User: How can a small helical protein grip a site where exposed aromatic rings and greasy strands lie beside charged side chains and open backbone? The target is a bacterial benzoylsuccinyl-CoA thiolase, or possibly one domain of it.

Target sequence: MADWFTADDGTVRLKGSRCTTCGTPYFPRNTLACRNPQCAGPKDGSELAEYLFSTRGRIWSYADARYKPPAPYVSPDPFEPYVVAAVELEVEQMVILGQVVRGLTVDDLAVGMPVELTLGVLYEDEDAEHTVWMWRPVDA

Starting minibinder: QRLIKRILRLAENMDLSEKEEKEFFRELSDFLNEIAKEFDIDDDEELFKYAIIFAYHFQMKRALQ

Folding the sequences together gives this model.
């Protein structure tokens, strides 16, 4: 999971690939070849570079999770309902799935609402808190 | 169909291999059929919300491997 995002310098960014020939981004990471049929690149993977995504988007769709996820996904015990948002990044125009920060419910959210990436605790075990990217509303 | 187009957009943005794509759509189809039957759902907007949750769990399964 650590290869899917970074939190360096206090800014959370998703990590993926971007074709250096046509600019097509991929999340999490494309290690094979650019898949854009209009791309004139070599199509052997040499055209793919690591890419850090922008941090802001607008909610495209969202739903609350009311059932315990299947393994290997880990959830709190006891289970707490959470909200998942599909967020369209404004720069890349890609839809990225992520949890909404704890403490918000579907009543706090709306399609088109601006959100930004942050870190949140997905779960704790004996060794550590395990964090992942989450979405939070942007204050005006 | 709006439901199918929205699901395709979710899958498109997950960078799935050919094998993963077949697995995703097969498992999602099975899941949505079971949910629709169990809760008597015929509303595509409601079904899509379940698809969002499924897609997120599918993504996190890949991320935790």
């Amino acid at each position: 999971m650590a290869d899917w995002f970074t939190a360096d310098d206090g800014t959370v960014r998703l990590k993926g690939s971007r074709c250096t020939t046509c600019g097509t981004p991929y999340f999490p990471r494309n290690t094979l070849a650019c898949r854009n049929p209009q791309c004139a690149g070599p199509k052997d993977g040499s055209e793919l570079a690591e890419y850090l995504f922008s941090t802001r988007g607008r909610i495209w769709s969202y739903a609350d999770a009311r059932y315990k996820p299947p393994a290997p996904y880990v959830s709190p015990d006891p289970f707490e309902p959470y909200v998942v948002a599909a967020v369209e990044l404004e720069v890349e125009q890609m839809v990225i799935l992520g949890q909404v920060v704890r403490g918000l419910t579907v009543d706090d959210l709306a399609v088109g609402m601006p959100v930004e990436l942050t870190l949140g605790v997905l779960y704790e075990d004996e060794d550590a808190e395990h964090t992942v990217w989450m979405w939070r509303p942007v204050d005006a | 169909q709006r439901l199918i187009k929205r699901i395709l957009r979710l899958a498109e943005n997950m960078d799935l291999s050919e094998k993963e794509e077949k697995e995703f759509f097969r498992e999602l189809s099975d899941f949505l059929n079971e949910i629709a039957k169990e809760f008597d759902i015929d509303d595509d907007e409601e079904l899509f919300k379940y698809a969002i949750i499924f897609a997120y769990h599918f993504q996190m399964k890949r991320a935790l491997q």

Advisor: It has to cover nonpolar surface without stranding polar groups. Binder helix 1 lies against the target's Trp60 and Val95, the following loop reaches target Arg35, and helix 3 crosses the strands around target Val84 toward Trp4. Every structure and binding effect here is predicted, not measured.

User: The starting binder is our working design. What happens with Ile53 to Val, Phe54 to Leu and Tyr56 to His, all in helix 3?

Advisor: The design ranks about level, so the mutations are not kept. Val53 retains the target's Ala65 but loses its Ala63 and Val84. His56 keeps target Val84, Leu97 and Gly98, giving up Tyr82 and Gln99. Neither residue at 54 has a lasting contact.

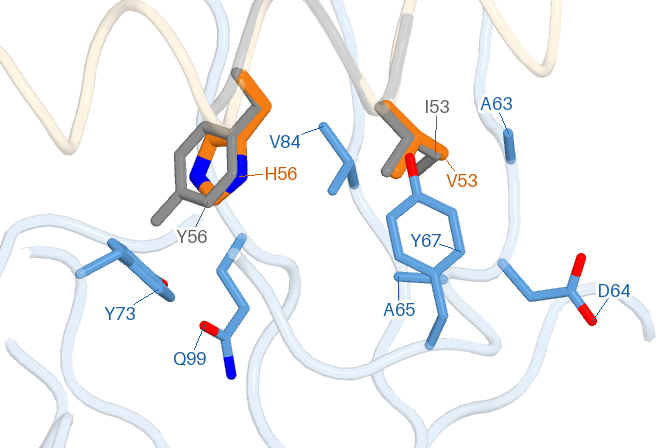
Binder Tyr56 to His and Ile53 to Val near target Ala63, Ala65 and Val84, with old side chains gray, new ones orange and target residues blue. These views use one predicted model apiece and draw its polar contacts as dashes; only those that persist from model to model count as bonds in the text.

User: And Arg9 to Glu in helix 1, with Tyr56 to Thr?

Advisor: It scores below the working design. Arg9 lay against the target's Trp60 and Val95 and formed a salt bridge with Glu88, whereas Glu9 only grazes Trp60. Thr56 reaches just target Val84 and Gly98. Either the reversed charge or the missing ring could be responsible.

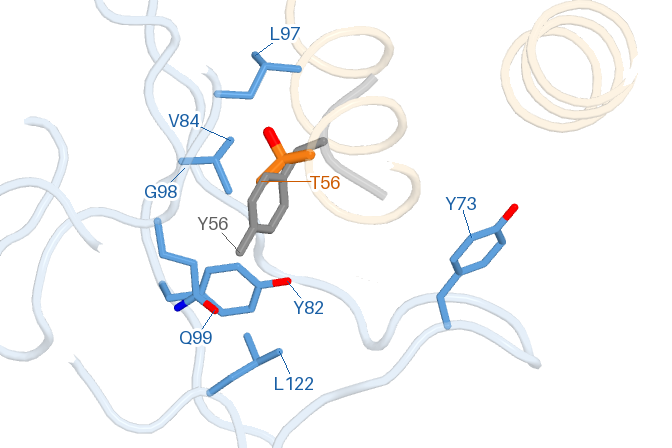
Binder Tyr56 to Thr beside target Tyr82, Val84, Leu97 and Gly98.

User: What about Arg6 to Asn in helix 1 and Leu64 to Val in helix 3?

Advisor: The score is essentially unchanged, and the working design stays. Asn6 meets the target's Trp60 as arginine did, while Val64 mostly withdraws from target Met1. Neither original side chain appears essential.

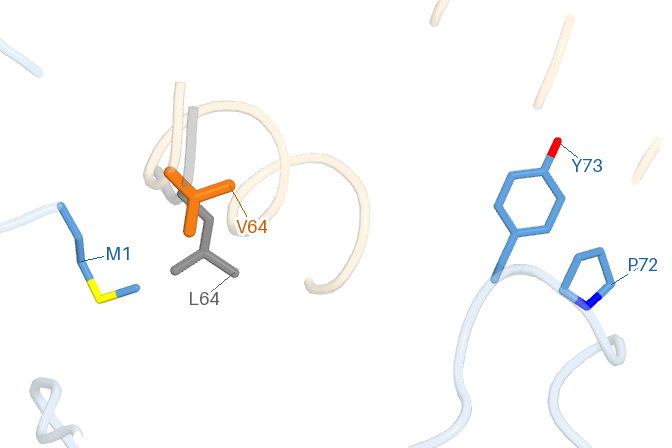
Binder Leu64 to Val near target Met1, Pro72 and Tyr73.

User: Suppose helix 3 takes Tyr50 to Ile, Tyr56 to Gln and Arg62 to Gln?

Advisor: The modelled interface deteriorates. Positions 50 and 62 still touch the target's Tyr67 and Trp4, respectively, but Gln56 holds only Val84. Binder Gln59 also loses its hydrogen bond to the target's Leu97 backbone. A flexible amide probably covers this patch less well than a flat ring.

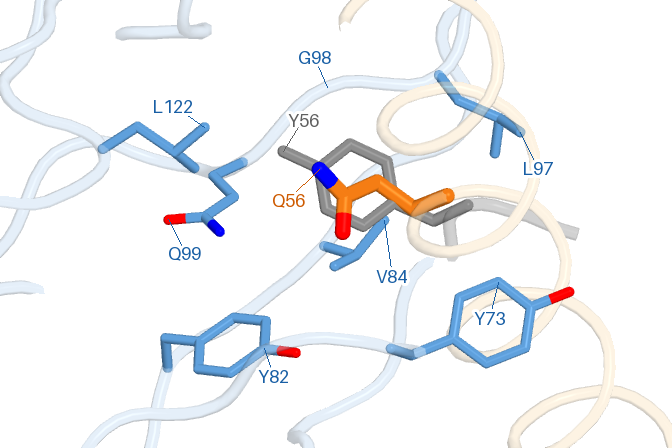
Binder Tyr56 to Gln among target Tyr82, Val84 and Leu97.

User: How does Arg6 to Leu with Arg9 to Glu fare?

Advisor: That design is much less likely to bind, by the model. Leu6 touches the target's Trp60 and Val95, but Glu9 has no stable partner, and binder Asn13 leaves target Met94 and Val95. Repulsion from target Glu88 may help displace helix 1.

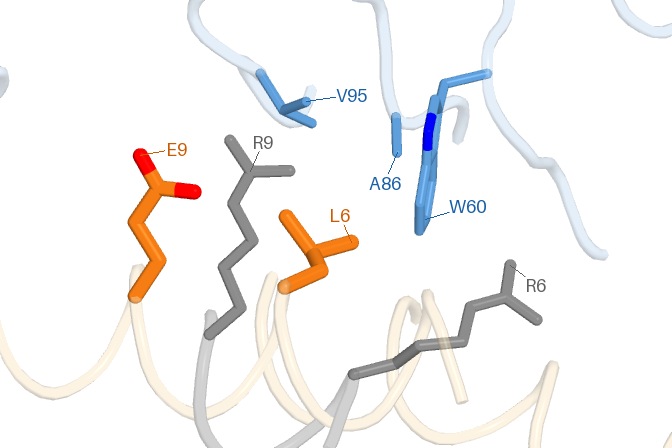
Binder Arg6 to Leu and Arg9 to Glu near target Trp60 and Val95, with the old binder overlaid on the new pose.

User: What about Leu10 to Lys in helix 1, with Tyr50 to Glu and Tyr56 to Ile?

Advisor: It ranks far lower, and the model cannot place the binder reliably, so its new contacts are unknown. Leu10 formerly rested on the target's Trp60 and Leu97, and Tyr50 on Tyr67. Burying charge there could be costly, as could removing the ring at 56.

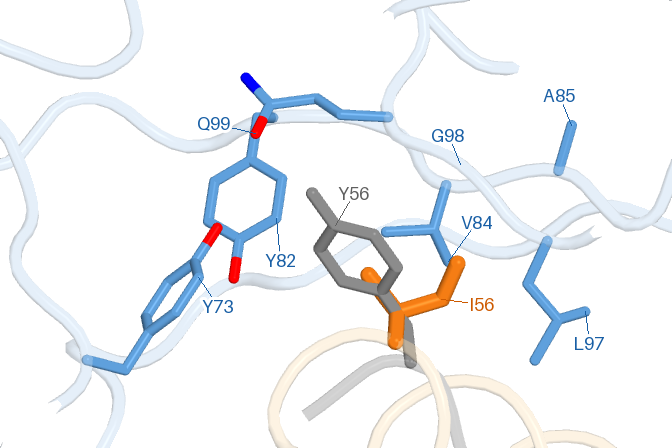
Binder Tyr56 to Ile near target Tyr82, Val84 and Leu97.

User: And Asn13 to Leu in helix 1, with Phe31 to Tyr in helix 2?

Advisor: It scores about the same and is not adopted. Leu13 trades the target's Met94 for Trp60 and makes a backbone hydrogen bond with Val95, while Tyr31 reaches target Pro70. Binder Arg9 loses its salt bridge, so gains and losses may cancel.

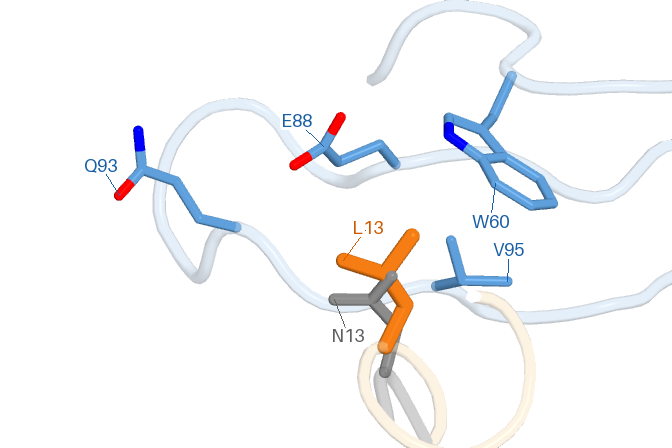
Binder Asn13 to Leu near target Trp60, Glu88 and Val95, with the old binder overlaid on the new pose.

User: What comes of Phe48 to Met, Ala55 to Val and Tyr56 to His in helix 3?

Advisor: The design is inferior by the score. Met48 stays on the target's Trp60 and Val55 presses closer to Leu97, but His56 retains only Val84 and Gly98. Histidine was tolerated earlier, so its companions may matter here.

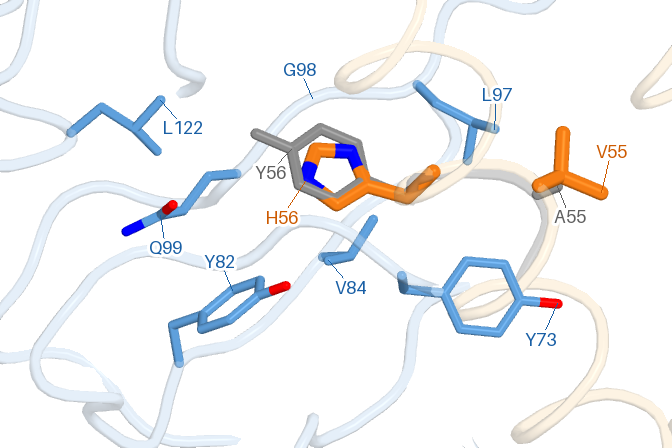
Binder Tyr56 to His and Ala55 to Val beside target Val84, Leu97 and Gly98.

User: How about Leu10 to Ile with Ala63 to Met, near the end of helix 3?

Advisor: The modelled interface improves, and this becomes the working design. Binder Ala63 touched the target's Trp4 and made a backbone hydrogen bond with Met1. Met63 gives up that bond but nestles among target Met1, Trp4, Val132 and Trp133. Ile10 keeps target Trp60 and loses Leu97. Methionine filling a nonpolar corner is a plausible explanation, though neither mutation appears alone.

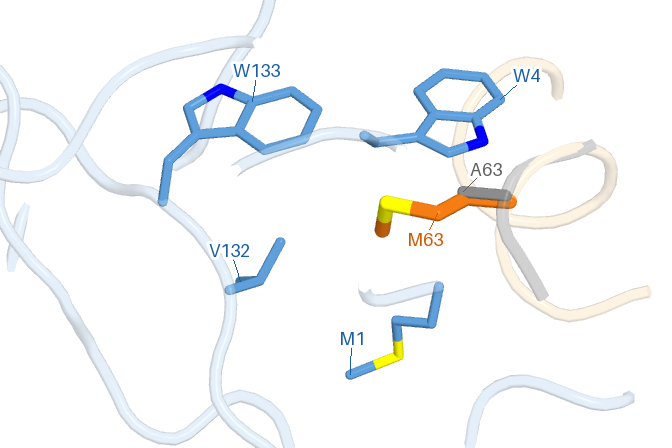
Binder Ala63 to Met among target Met1, Trp4, Val132 and Trp133.

User: From there, what about Arg9 to Phe, with Phe39 to Pro in helix 2?

Advisor: It ranks lower. Phe9 still covers the target's Trp60 and Val95, but cannot make arginine's bonds to Glu88 and the Gln93 backbone. Position 39 loses only a faint contact with target Tyr67, although proline may also disturb the helix.

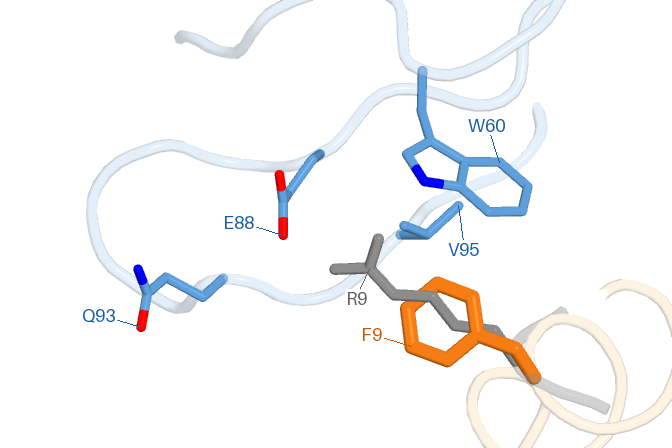
Binder Arg9 to Phe near target Trp60, Glu88, Gln93 and Val95.

User: And Asp15 to Asn in the loop, with Phe39 to Lys and Arg62 to Met?

Advisor: This design scores above the working design and replaces it. Asp15 had a salt bridge to the target's Arg35 and hydrogen bonds to Asn30 and Thr31. Asn15 instead hydrogen-bonds to Arg35 and the backbone of Pro28 and Arg29. An amide both donates and accepts hydrogen bonds, which may suit this loop. Met62 stays on target Trp4 and Lys39 has no regular partner, so the credit cannot be assigned.

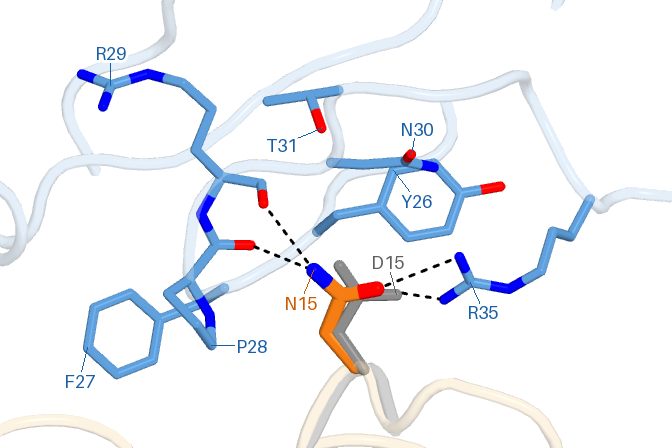
Binder Asp15 to Asn beside target Pro28, Arg29, Asn30 and Arg35.

User: What does Arg6 to Tyr with Asn15 to Val do?

Advisor: The modelled interface deteriorates sharply. Tyr6 keeps the contact with target Trp60. Val15 lies along the target loop and forms a backbone bond with Phe27, but the hydrogen bonds to Pro28, Arg29 and Arg35 disappear. Nonpolar contact seems a poor substitute for them.

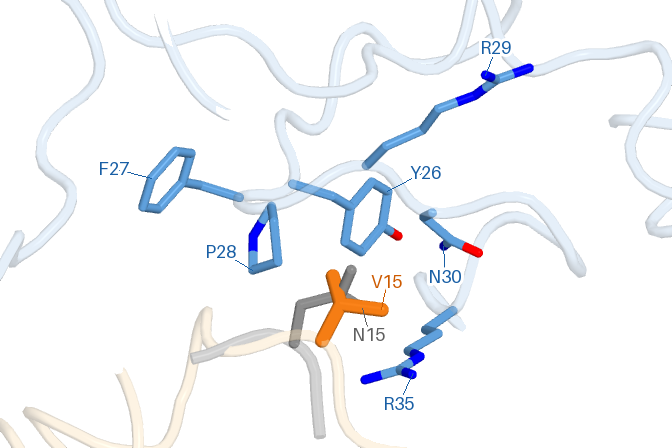
Binder Asn15 to Val near target Phe27, Pro28, Arg29 and Arg35.

User: What about Phe48 to Trp and Ile52 to Met in helix 3?

Advisor: It ranks about equal, leaving the working design in place. Trp48 keeps the target's Trp60 and adds a hydrogen bond to Ser61. Met52 keeps isoleucine's contacts, including target Val84, and adds Ala86. There seems to be room here, without a clear reward for filling it.

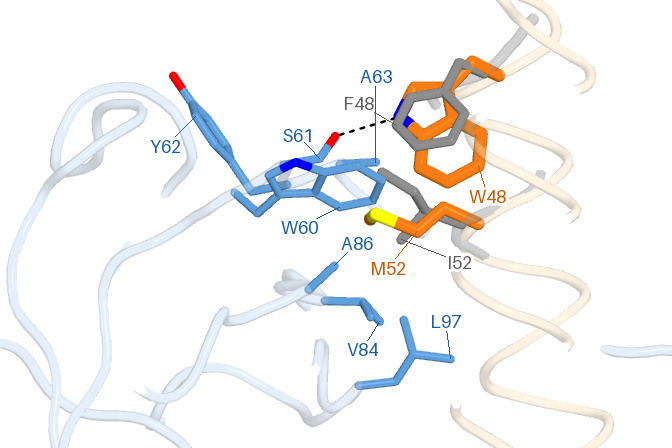
Binder Ile52 to Met and Phe48 to Trp near target Trp60, Ser61, Val84 and Ala86.

User: And Tyr50 to Gln with Tyr56 to His?

Advisor: The score hardly moves, and neither mutation is kept. Gln50 meets the target's Tyr67, which tyrosine only brushed. His56 holds target Val84 and Gly98 but loses Tyr82 and Leu97. A smaller flat ring can apparently suffice.

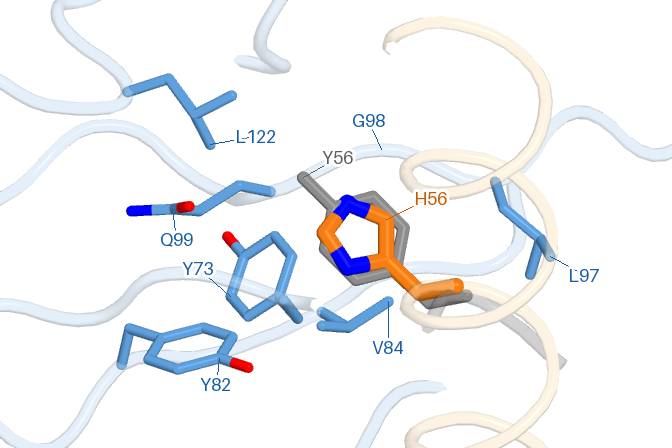
Binder Tyr56 to His beside target Tyr82, Val84, Leu97 and Gly98.

User: How do Asn15 to Arg, Phe31 to Met and Tyr56 to Thr fare together?

Advisor: The design is markedly inferior by the score. Arg15 keeps a bond to the target's Arg29 backbone but loses Pro28 and Arg35, whose positive charge may repel it. Position 31 moves from target Tyr67 to Tyr73, and Thr56 reaches only Val84.

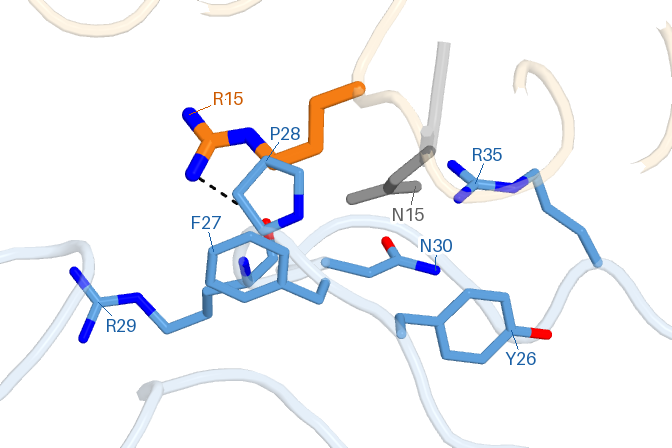
Binder Asn15 to Arg near target Arg29, Asn30 and Arg35.

User: What about Lys49 to Tyr, Ile52 to Tyr and Tyr56 to Thr along helix 3?

Advisor: It scores far below the working design. Tyr49 stays against the target's Ala63. Tyr52 hydrogen-bonds to target Ser61 but leaves Tyr62 and Val84, while Thr56 again touches only Val84. Rings elsewhere on the helix do not seem to replace the one at 56.

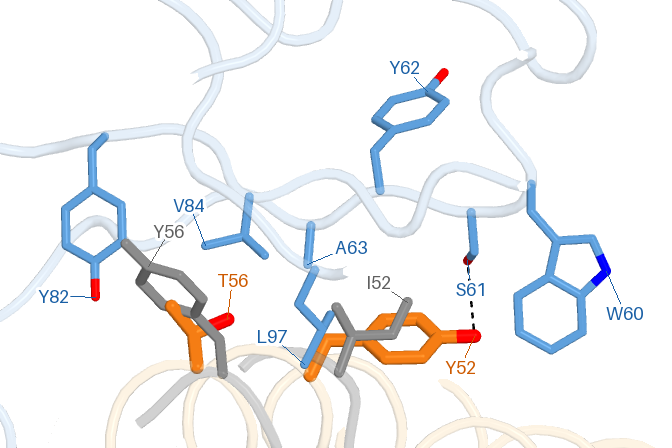
Binder Ile52 to Tyr and Tyr56 to Thr near target Ser61, Tyr82 and Val84.

User: And Met14 to Val in helix 1, with Phe54 to Leu?

Advisor: By the model, it is less likely to bind. Both residues at 14 only skim the target's Phe27 and Pro28, and Leu54 loses a marginal contact with Tyr67. Neighbouring binder Asn15 slips off target Tyr26, but the contacts do not clearly explain the decline.

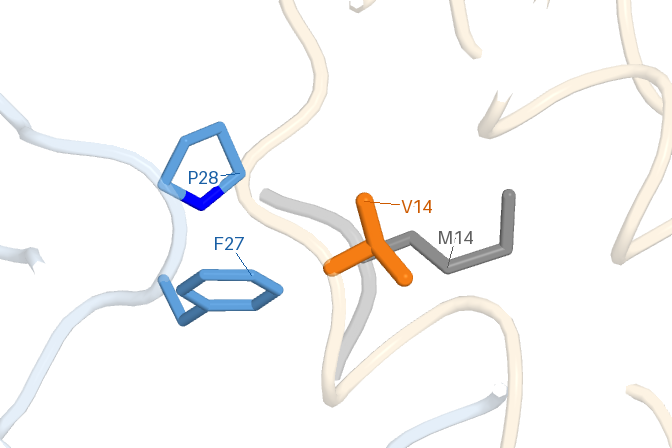
Binder Met14 to Val beside target Phe27 and Pro28.

User: Which design is best overall?

Advisor: The one carrying Leu10 to Ile, Asp15 to Asn, Phe39 to Lys, Arg62 to Met and Ala63 to Met. It ranks far higher than the start, with a confidently predicted interface.

Final sequence: QRLIKRILRIAENMNLSEKEEKEFFRELSDFLNEIAKEKDIDDDEELFKYAIIFAYHFQMKMMLQ

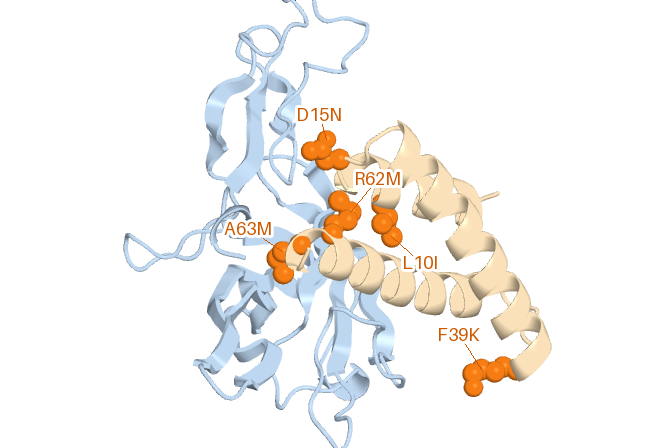
The final complex, with the target pale blue, the binder pale orange and side chains that differ from the start as orange spheres.

User: So what does this target want from a binder?

Advisor: The predictions favor nonpolar coverage with well-placed polar partners, though every design combines mutations, so individual roles are inferred. On helix 3, they favor a flat ring at 56 over the target's Val84 and Gly98, with tyrosine retained and histidine sometimes tolerated. Aliphatic side chains at 52 and 53 cover the neighbouring strand, and methionines at 62 and 63 meet target Trp4. Binder His57 and Gln59 supply hydrogen bonds to target Tyr82 and the Leu97 backbone.

Around target Trp60, they favor nonpolar residues at binder positions 10 and 48, plus Arg9 within reach of target Glu88. At loop position 15, they favor a small polar side chain, with asparagine in the best design.

They argue against glutamate or phenylalanine at 9, valine or arginine at 15, and threonine, glutamine or isoleucine at 56. Extra contacts alone do not ensure stronger predicted binding.